# Shaping a nanobody against a HotDog ACOT-type protein

A tyrosine on a helix is the lone aromatic residue at this site on a HotDog ACOT-type domain-containing protein from a Gammaproteobacteria bacterium. Around it lie a strand, the loop that follows it, and the protein's C-terminal tail. The binder is a 115-residue nanobody. All structures and binding outcomes here are computed, and none has been measured in an experiment.

Target sequence: MNTPTSLPKDRQPTIRVLPMPADTNAAGDVFGGWLMSQVDIAGSIEAHRYTNTRVVTIAVQEFLFLNPVFIGDLVSLYTEIVHVGNTSIRIKIEGYAQRQRGSEETHKVTEAQITYVAIDEERRPCSIKPTINKT

Starting nanobody: EVQLVESGGGLVQAGESLRLSCAASGSISEILMRGWYRQPPGKQREGVAAILNTGNTGYAESVKGRFAISKANAKNTVYLQMNSLRPEDTAVYYCKVRVRSRYYWGQGTQVTVSS

This is the structural model for those sequences.
């Protein structure tokens, strides 16, 4: 059941995006596949930022559709690293829809965890190493 | 909230060794990265060494072969073994950790290396 909420405080979304009419059925309901693709894109961005390397999606541990997404929604996806392995990284993604592009209530629409693998230029898994030149 | 406490700094002569420690406390789910940074007198803070939860390490070129970073997961602690110290290693050394999406810094410990 829909429970209004607010966007996460003190965090910036990794993606903010509007669904297009082509992403919906005639009633304006956004296809779950569209949301899944945006979630995967957001997770891959976070994984790339951390690893500073190319990444590929290897597994989806969990994907919940909590509330529907409609045309007119402004969708914001927040990402968080939950585990770092030798070659792999698991990202939690939380998605929120602000109805009518933010003029109406906000709902949490999805929560997912996706595992990415760092790959080298020959598409082989490679070790994730820390970056030390940033403060 | 996470607090970091560095220890082990001091005054030493060139060629000697020091070991820095940094203990993390507070609400800690998993420390994804532990690092040491330093600020030499009159210069900007620079990275020294880092270690991921996996044990993978990285070092600044200026300290490779002389410094070794390590961790103790059970104590939420990171160490920096500094060997063959040089006067140019003189700096305030800071620890930094990443927990989830946030970075936390310690207050720093002074290391002074005399000729």
């Amino acid at each position: 059941m829909n429970t209004p909420t607010s966007l996460p405080k003190d965090r910036q979304p990794t993606i903010r995006v509007l669904p297009m009419p082509a992403d919906t059925n005639a009633a304006g309901d956004v296809f779950g596949g569209w949301l899944m693709s945006q979630v995967d894109i957001a997770g891959s961005i976070e994984a790339h930022r951390y690893t500073n390397t190319r990444v590929v999606t290897i597994a989806v541990q969990e994907f919940l559709f909590l509330n529907p997404v409609f045309i007119g929604d402004l969708v914001s996806l927040y990402t968080e690293i939950v585990h770092v392995g030798n070659t792999s990284i698991r990202i939690k993604i939380e998605g929120y829809a602000q109805r009518q592009r933010g003029s109406e209530e906000t709902h949490k629409v999805t929560e997912a965890q996706i595992t990415y693998v760092a790959i080298d230029e020959e598409r082989r898994p490679c070790s994730i190493k820390p970056t030390i030149n940033k403060t | 909230e996470v607090q970091l406490v560095e220890s082990g700094g001091g005054l030493v002569q060139a060629g000697e060794s020091l070991r820095l420690s940094c203990a993390a406390s507070g609400s800690i789910s998993e420390i994804l990265m532990r690092g040491w940074y330093r600020q030499p007198p009159g210069k900007q803070r620079e990275g020294v060494a880092a270690i991921l939860n996996t044990g993978n390490t990285g070092y600044a070129e200026s300290v490779k072969g002389r410094f070794a970073i390590s961790k103790a997961n059970a104590k939420n602690t990171v160490y920096l073994q500094m060997n063959s110290l040089r006067p140019e290693d003189t700096a305030v050394y800071y620890c930094k950790v990443r927990v989830r999406s946030r970075y936390y810094w310690g207050q720093g410990t002074q290391v002074t290396v005399s000729s």

Numbering runs sequentially along each chain and follows no antibody scheme. At the start, the binder's CDR2 lies against target residues V84 to N86 and I128 to P130. CDR1 touches target I81, CDR3 reaches target E46, E80 and the tyrosine, Y50, and the framework meets the tail's end. Each candidate is made from the best design so far and compared with it.

## CDR2 and its neighbouring loops

Q: Where does L32Q/L52F/N56Y land relative to the starting design?

A: Far below it in predicted binding. Binder L32 rests on target I81, L52 covers target I128, K129 and P130, and N56 hydrogen-bonds to target N86 and the I128 backbone. The candidate has no reliable modelled pose. The new aromatic rings may crowd CDR2, but no single mutation can be blamed.

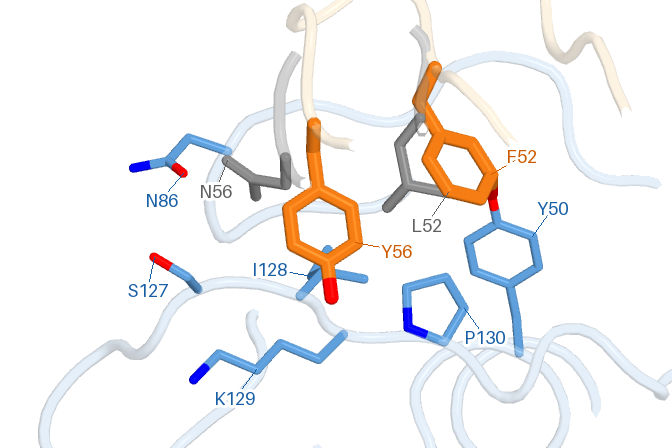
N56Y and L52F near target Y50, N86 and S127 to P130, with old side chains gray, new ones orange and target residues blue. Throughout, dashed lines are the polar contacts of just the one model drawn; some don't hold up in repeat predictions, and the text doesn't count them.

Q: What is the predicted binding consequence of T54N?

A: Improvement. The CDR2 threonine simply leans on target G85. Asparagine touches target G85 and N86 and hydrogen-bonds to the backbones of G85 and I128, so its amide probably helps by bridging loop and tail. Binder N56 also gains contact with target K129, while binder R98 leaves target Y50. T54N is carried forward.

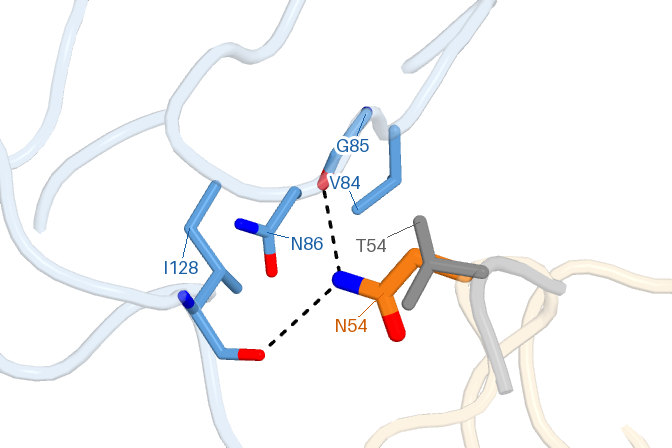
T54N beside target V84, G85, N86 and I128.

Q: Is L32R/K96F expected to make a better or a worse binder?

A: A much worse one. In the best design so far, CDR1's L32 touches target I81 and bonds through its backbone to target Y50, while CDR3's K96 hydrogen-bonds to the target's T135 backbone. The candidate cannot be placed with confidence. Either a charge beside isoleucine or the loss of lysine's hydrogen-bond donor could be responsible.

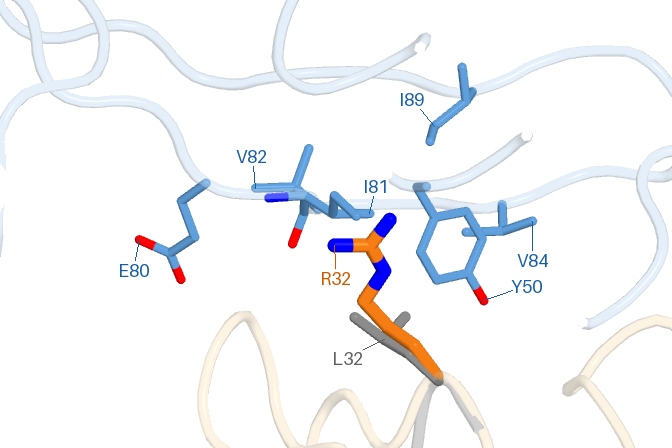
L32R laid onto the earlier pose, near target Y50, E80, I81 and V84.

Q: Where does R98P fall relative to the best design so far?

A: Far below it, by prediction. R98 in CDR3 forms a salt bridge with target E46, and no dependable pose emerges after the mutation. Proline removes the positive charge and restricts the backbone, and both effects may matter.

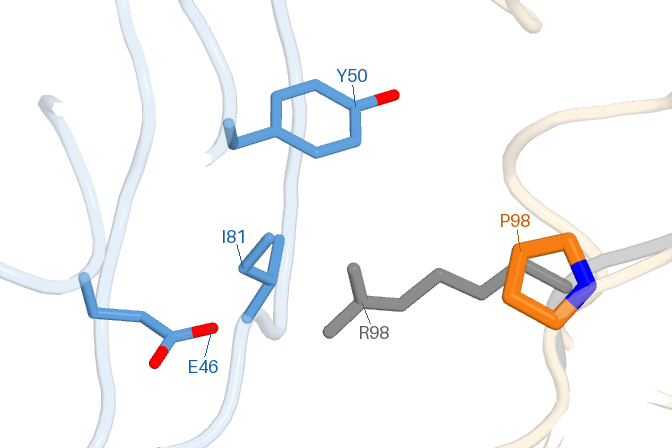
R98P laid onto the earlier pose, with target E46, Y50 and I81.

Q: What verdict describes the modelled effect of L52N on binding?

A: Decline. The CDR2 leucine spans target Y50, I128, K129 and P130. Asparagine hydrogen-bonds to target Y50 and the I128 backbone, but nestles only against Y50 and P130, and binder L32 loses its backbone bond to that tyrosine. New polar bonds apparently do not repay the lost nonpolar coverage.

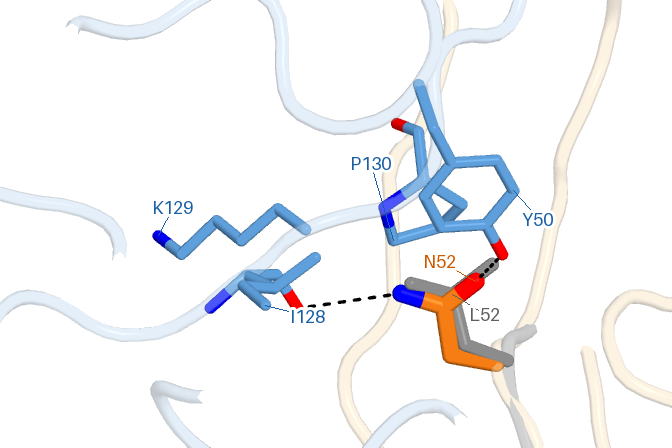
L52N among target Y50, I128, K129 and P130.

Q: Would M33F/L52I/N56S give a better or a worse binder?

A: Neither; predicted binding stays comparable. CDR1's M33 only grazes target Y50, whereas phenylalanine lies against target P130. Binder I52 keeps leucine's tail contacts but loses target Y50, and binder S56 keeps the bond to target I128 but not to N86. Gains and losses may cancel, and the mutations are not kept.

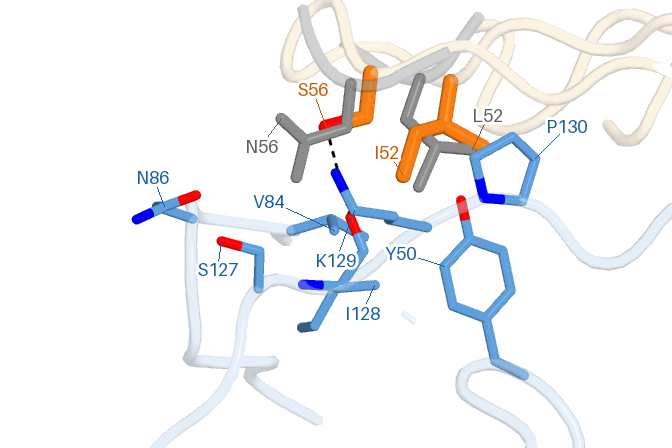
L52I and N56S with target Y50, N86 and S127 to P130.

Q: Where does T57S/K96L/R100Q stand against the best design so far?

A: Far below it in predicted binding. Binder T57 has only slight contact with target P130, but K96 bonds to the target's T135 backbone and R100 forms a salt bridge with target E80. Stripping these charges from CDR3 may be the problem, though the pose is too uncertain to tell.

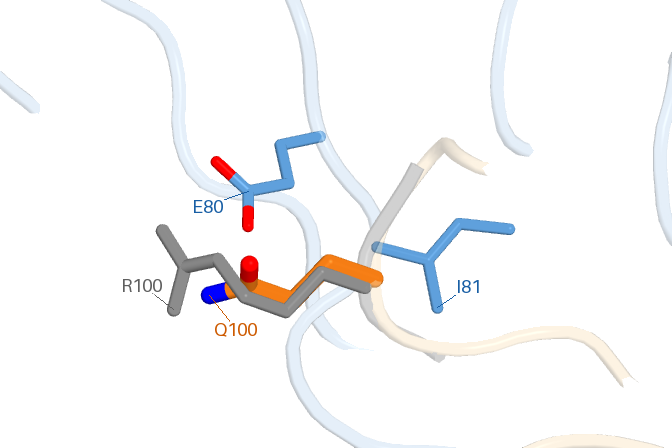
R100Q laid onto the earlier pose, beside target E80 and I81.

## Along the target's strand, loop and tail

Q: What is N54H predicted to do to binding?

A: Weaken. Histidine still touches target G85 and N86 but lacks asparagine's bonds to the G85 and I128 backbones, and binder N56 slips off target K129. New bonds from binder E30 to target H83 and from binder K96 to target K134 do not compensate. The ring probably cannot reproduce the amide's geometry.

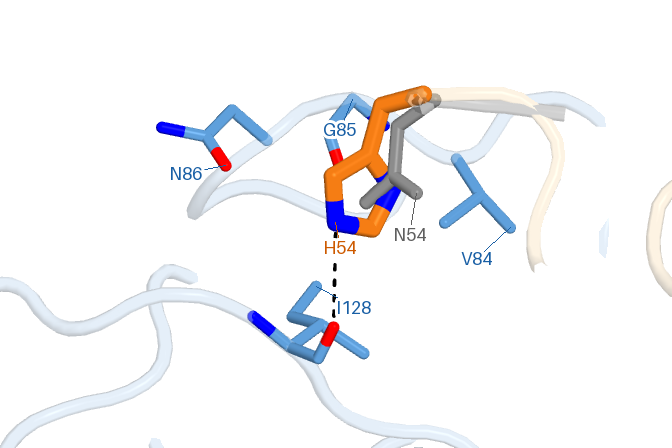
N54H next to target V84, G85, N86 and I128.

Q: Does M33I/N56Q/R100H make the binder better or worse?

A: Worse, as modelled. The mutations replace a methionine at the edge of target Y50, lengthen the amide that bonds to target N86 and I128, and put a mostly neutral histidine in place of target E80's salt-bridge partner. Without a trustworthy pose, the cause remains open.

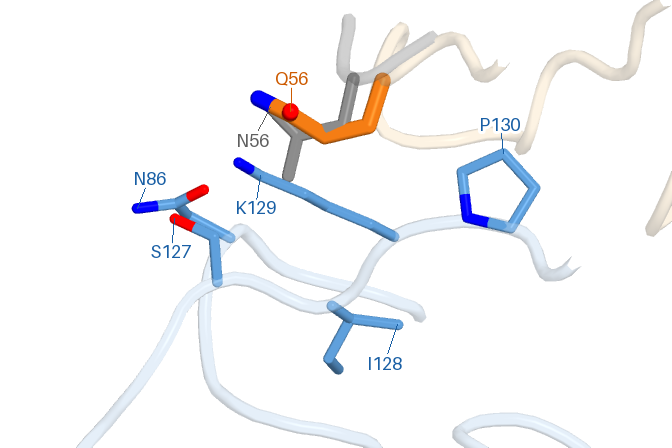
N56Q with target N86 and S127 to P130.

Q: Where does L52T land relative to the best design so far?

A: Far below it in predicted binding, and with no well-defined pose. Threonine is shorter and more polar than leucine and probably cannot stretch from target Y50 to the tail at I128 to P130. As with L52N, a small polar residue seems poorly suited here.

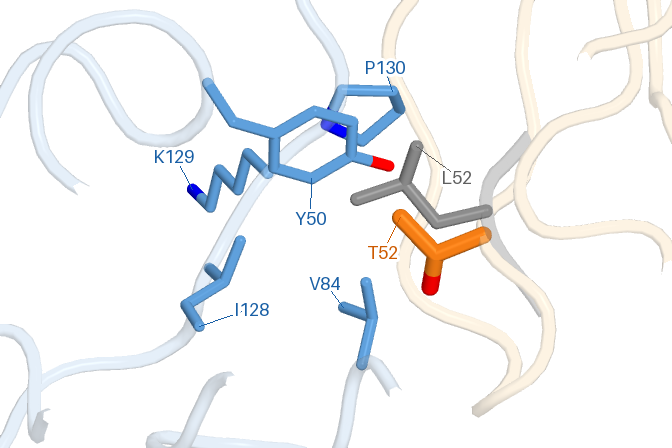
L52T amid target Y50, V84 and I128 to P130.

Q: What verdict sums up the predicted binding consequence of N53M/R100N?

A: Improvement. Binder N53 by now hardly reaches target V84, whereas methionine settles against it and hydrogen-bonds through its backbone to target Y50. Binder N54 also gains contact with that valine. N100 gives up the salt bridge to target E80, which therefore looks dispensable. Better nonpolar contact is a plausible cause, though neither mutation is tested alone. Both are carried forward.

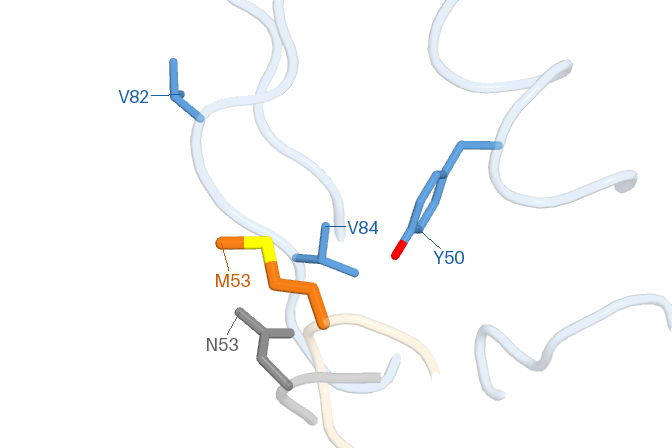
N53M beside target Y50, V82 and V84.

Q: Should N54T/T57Y/Y103F yield a better or a worse binder?

A: A much worse one, by prediction. N54T removes the amide that bonds to the target's G85 and I128 backbones. Binder T57 merely brushes target P130, and Y103 in CDR3 has no lasting contact. Undoing the earlier gain at 54 is a likely contributor, but no reliable pose confirms it.

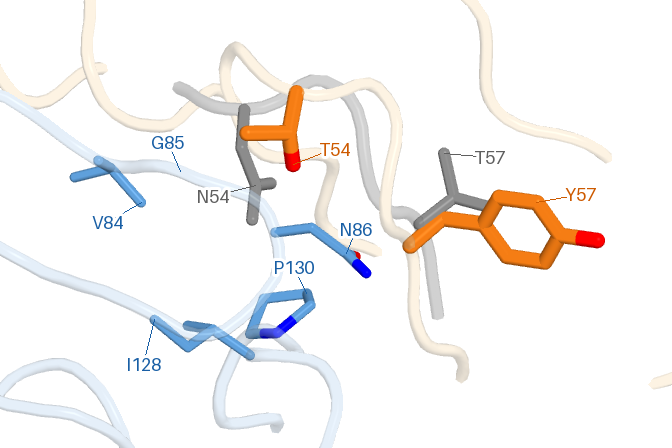
N54T and T57Y near target V84 to N86, I128 and P130.

Q: Where does L32I/N56D sit relative to the best design so far?

A: Far below it in computed binding. L32I moves the side chain's branch point beside target I81. N56D swaps an amide bonded to target N86 and I128 for a carboxylate that cannot donate hydrogen bonds. Either could disturb the fit, and the candidate's placement is uncertain.

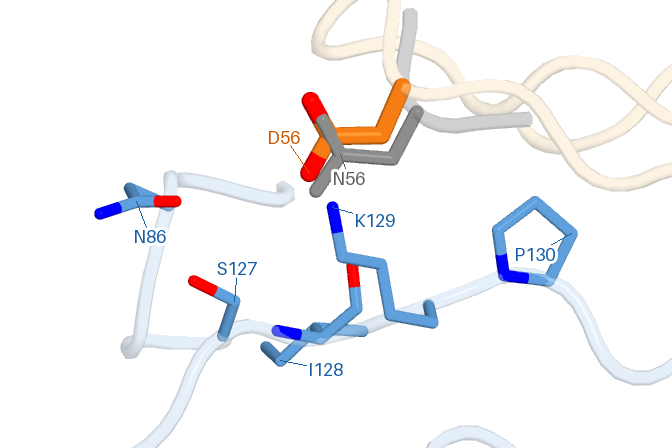
N56D facing target N86 and S127 to P130.

Q: What is the expected effect of E30N/M53V/T57I on binding?

A: Improvement. CDR1's E30 has no stable partner, while asparagine hydrogen-bonds to the backbone of target I81. Binder V53 stays against target V84, although the backbone bond to target Y50 goes. Binder I57, like threonine, only skims target P130. The bond from N30 is the visible gain, but its share cannot be separated. All three mutations are carried forward.

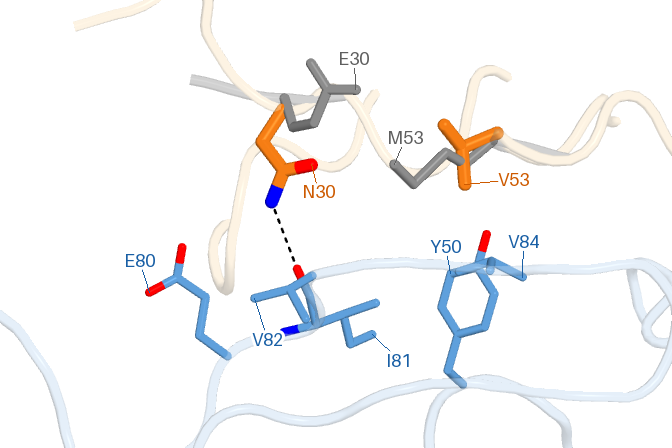
M53V and E30N with target Y50, E80, I81, V82 and V84.

Q: Does L52N/N54T/I57T turn this into a better or a worse binder?

A: A far worse one in the prediction. Binder N52 bonds to the target's I128 backbone, but of leucine's broad footprint it covers only target P130. Binder T54 touches target V84 and G85 without asparagine's backbone bonds, and position 57 stays peripheral. This agrees with the earlier single mutations at 52 and 54.

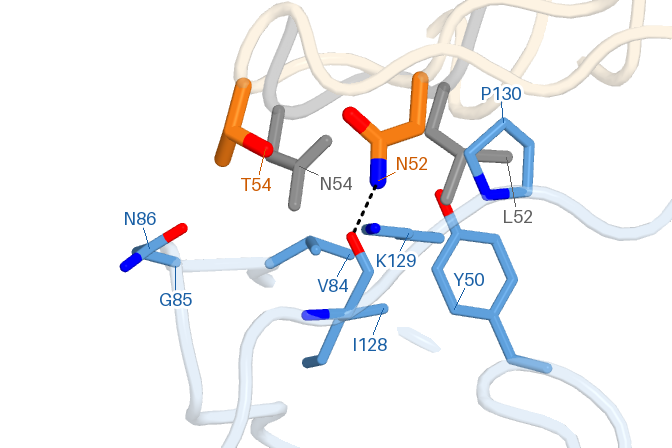
L52N and N54T among target Y50, V84 to N86 and I128 to P130.

## CDR3 and the flank of CDR2

Q: Where does G58N/R98Y/N100R land against the best design so far?

A: Below it in predicted binding. Where binder G58 scarcely meets the tail, asparagine contacts target P130 and I132 and bonds to the P130 backbone. Binder Y98 trades the salt bridge with target E46 for a hydrogen bond and leans on target Y50. The restored R100 finds no steady partner, and binder N30 loses its bond to target I81.

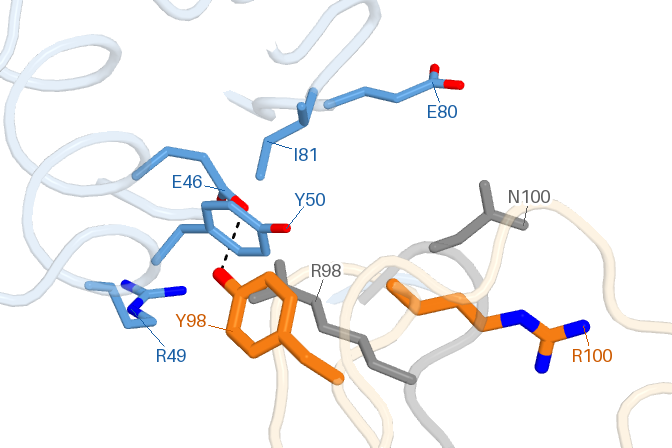
R98Y and N100R near target E46, R49, Y50, E80 and I81.

Q: What is the modelled binding consequence of G58N/N100R?

A: Negligible. Binder N58 makes the same new tail contacts, R100 again stays unengaged, and N30 again loses target I81, so the changes may offset each other. Neither mutation is kept. This candidate differs from the previous one only in retaining R98, which points to R98Y, and probably its lost charge, as the cause of that decline.

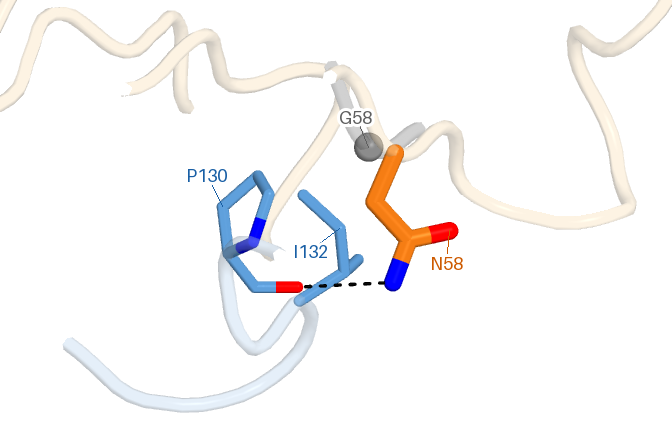
G58N beside target P130 and I132.

Q: Is N54K/Y59R predicted to make a better or a worse binder?

A: A much worse one. Lysine lies against target V84 and G85 but loses asparagine's backbone bonds, while binder position 59 remains at the fringe of target I132. Binder Y37 gains a bond to the target's K134 backbone, and binder N56 shifts its packing from target K129 to I128. The missing amide is the likeliest cause, though Y59R may contribute.

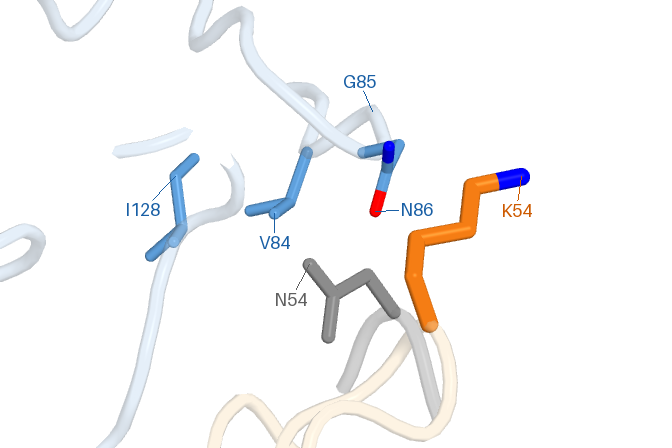
N54K with target V84, G85, N86 and I128.

## The whole interface

The best design overall is the E30N/M53V/T57I candidate. It differs from the start by E30N/N53V/T54N/T57I/R100N and is predicted to bind far better, with a confidently modelled interface.

Final sequence: EVQLVESGGGLVQAGESLRLSCAASGSISNILMRGWYRQPPGKQREGVAAILVNGNIGYAESVKGRFAISKANAKNTVYLQMNSLRPEDTAVYYCKVRVNSRYYWGQGTQVTVSS

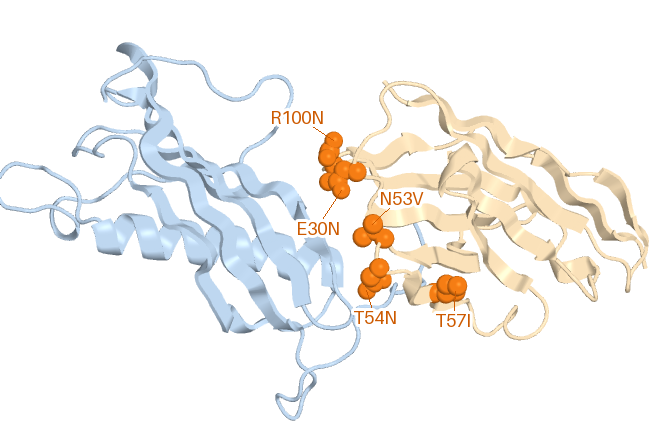
The final complex, with the target pale blue, the binder pale orange and side chains that differ from the start as orange spheres.

The predictions favor a CDR2 that combines nonpolar packing with hydrogen bonds to the target's backbone. Binder position 52 does best with an aliphatic side chain: leucine covers target Y50 and I128 to P130, and isoleucine is tolerated in one combination. Position 54 favors asparagine, linking target G85 and I128. In CDR3, position 98 favors arginine opposite target E46.

Evidence elsewhere comes from combined mutations and is less certain. It supports a nonpolar residue at binder position 53 against target V84, binder N30 and L32 beside target I81, and a small hydrogen-bond donor at binder position 56. Framework residues Y37, R45 and W105 cradle target T135 but are never varied. A salt bridge to target E80 appears unnecessary.

The predictions disfavor small polar residues at binder position 52, threonine, histidine and probably lysine at 54, and proline or tyrosine at 98. Replacing binder L32 or K96 also calls for caution, since every combination that does so is predicted to bind far worse.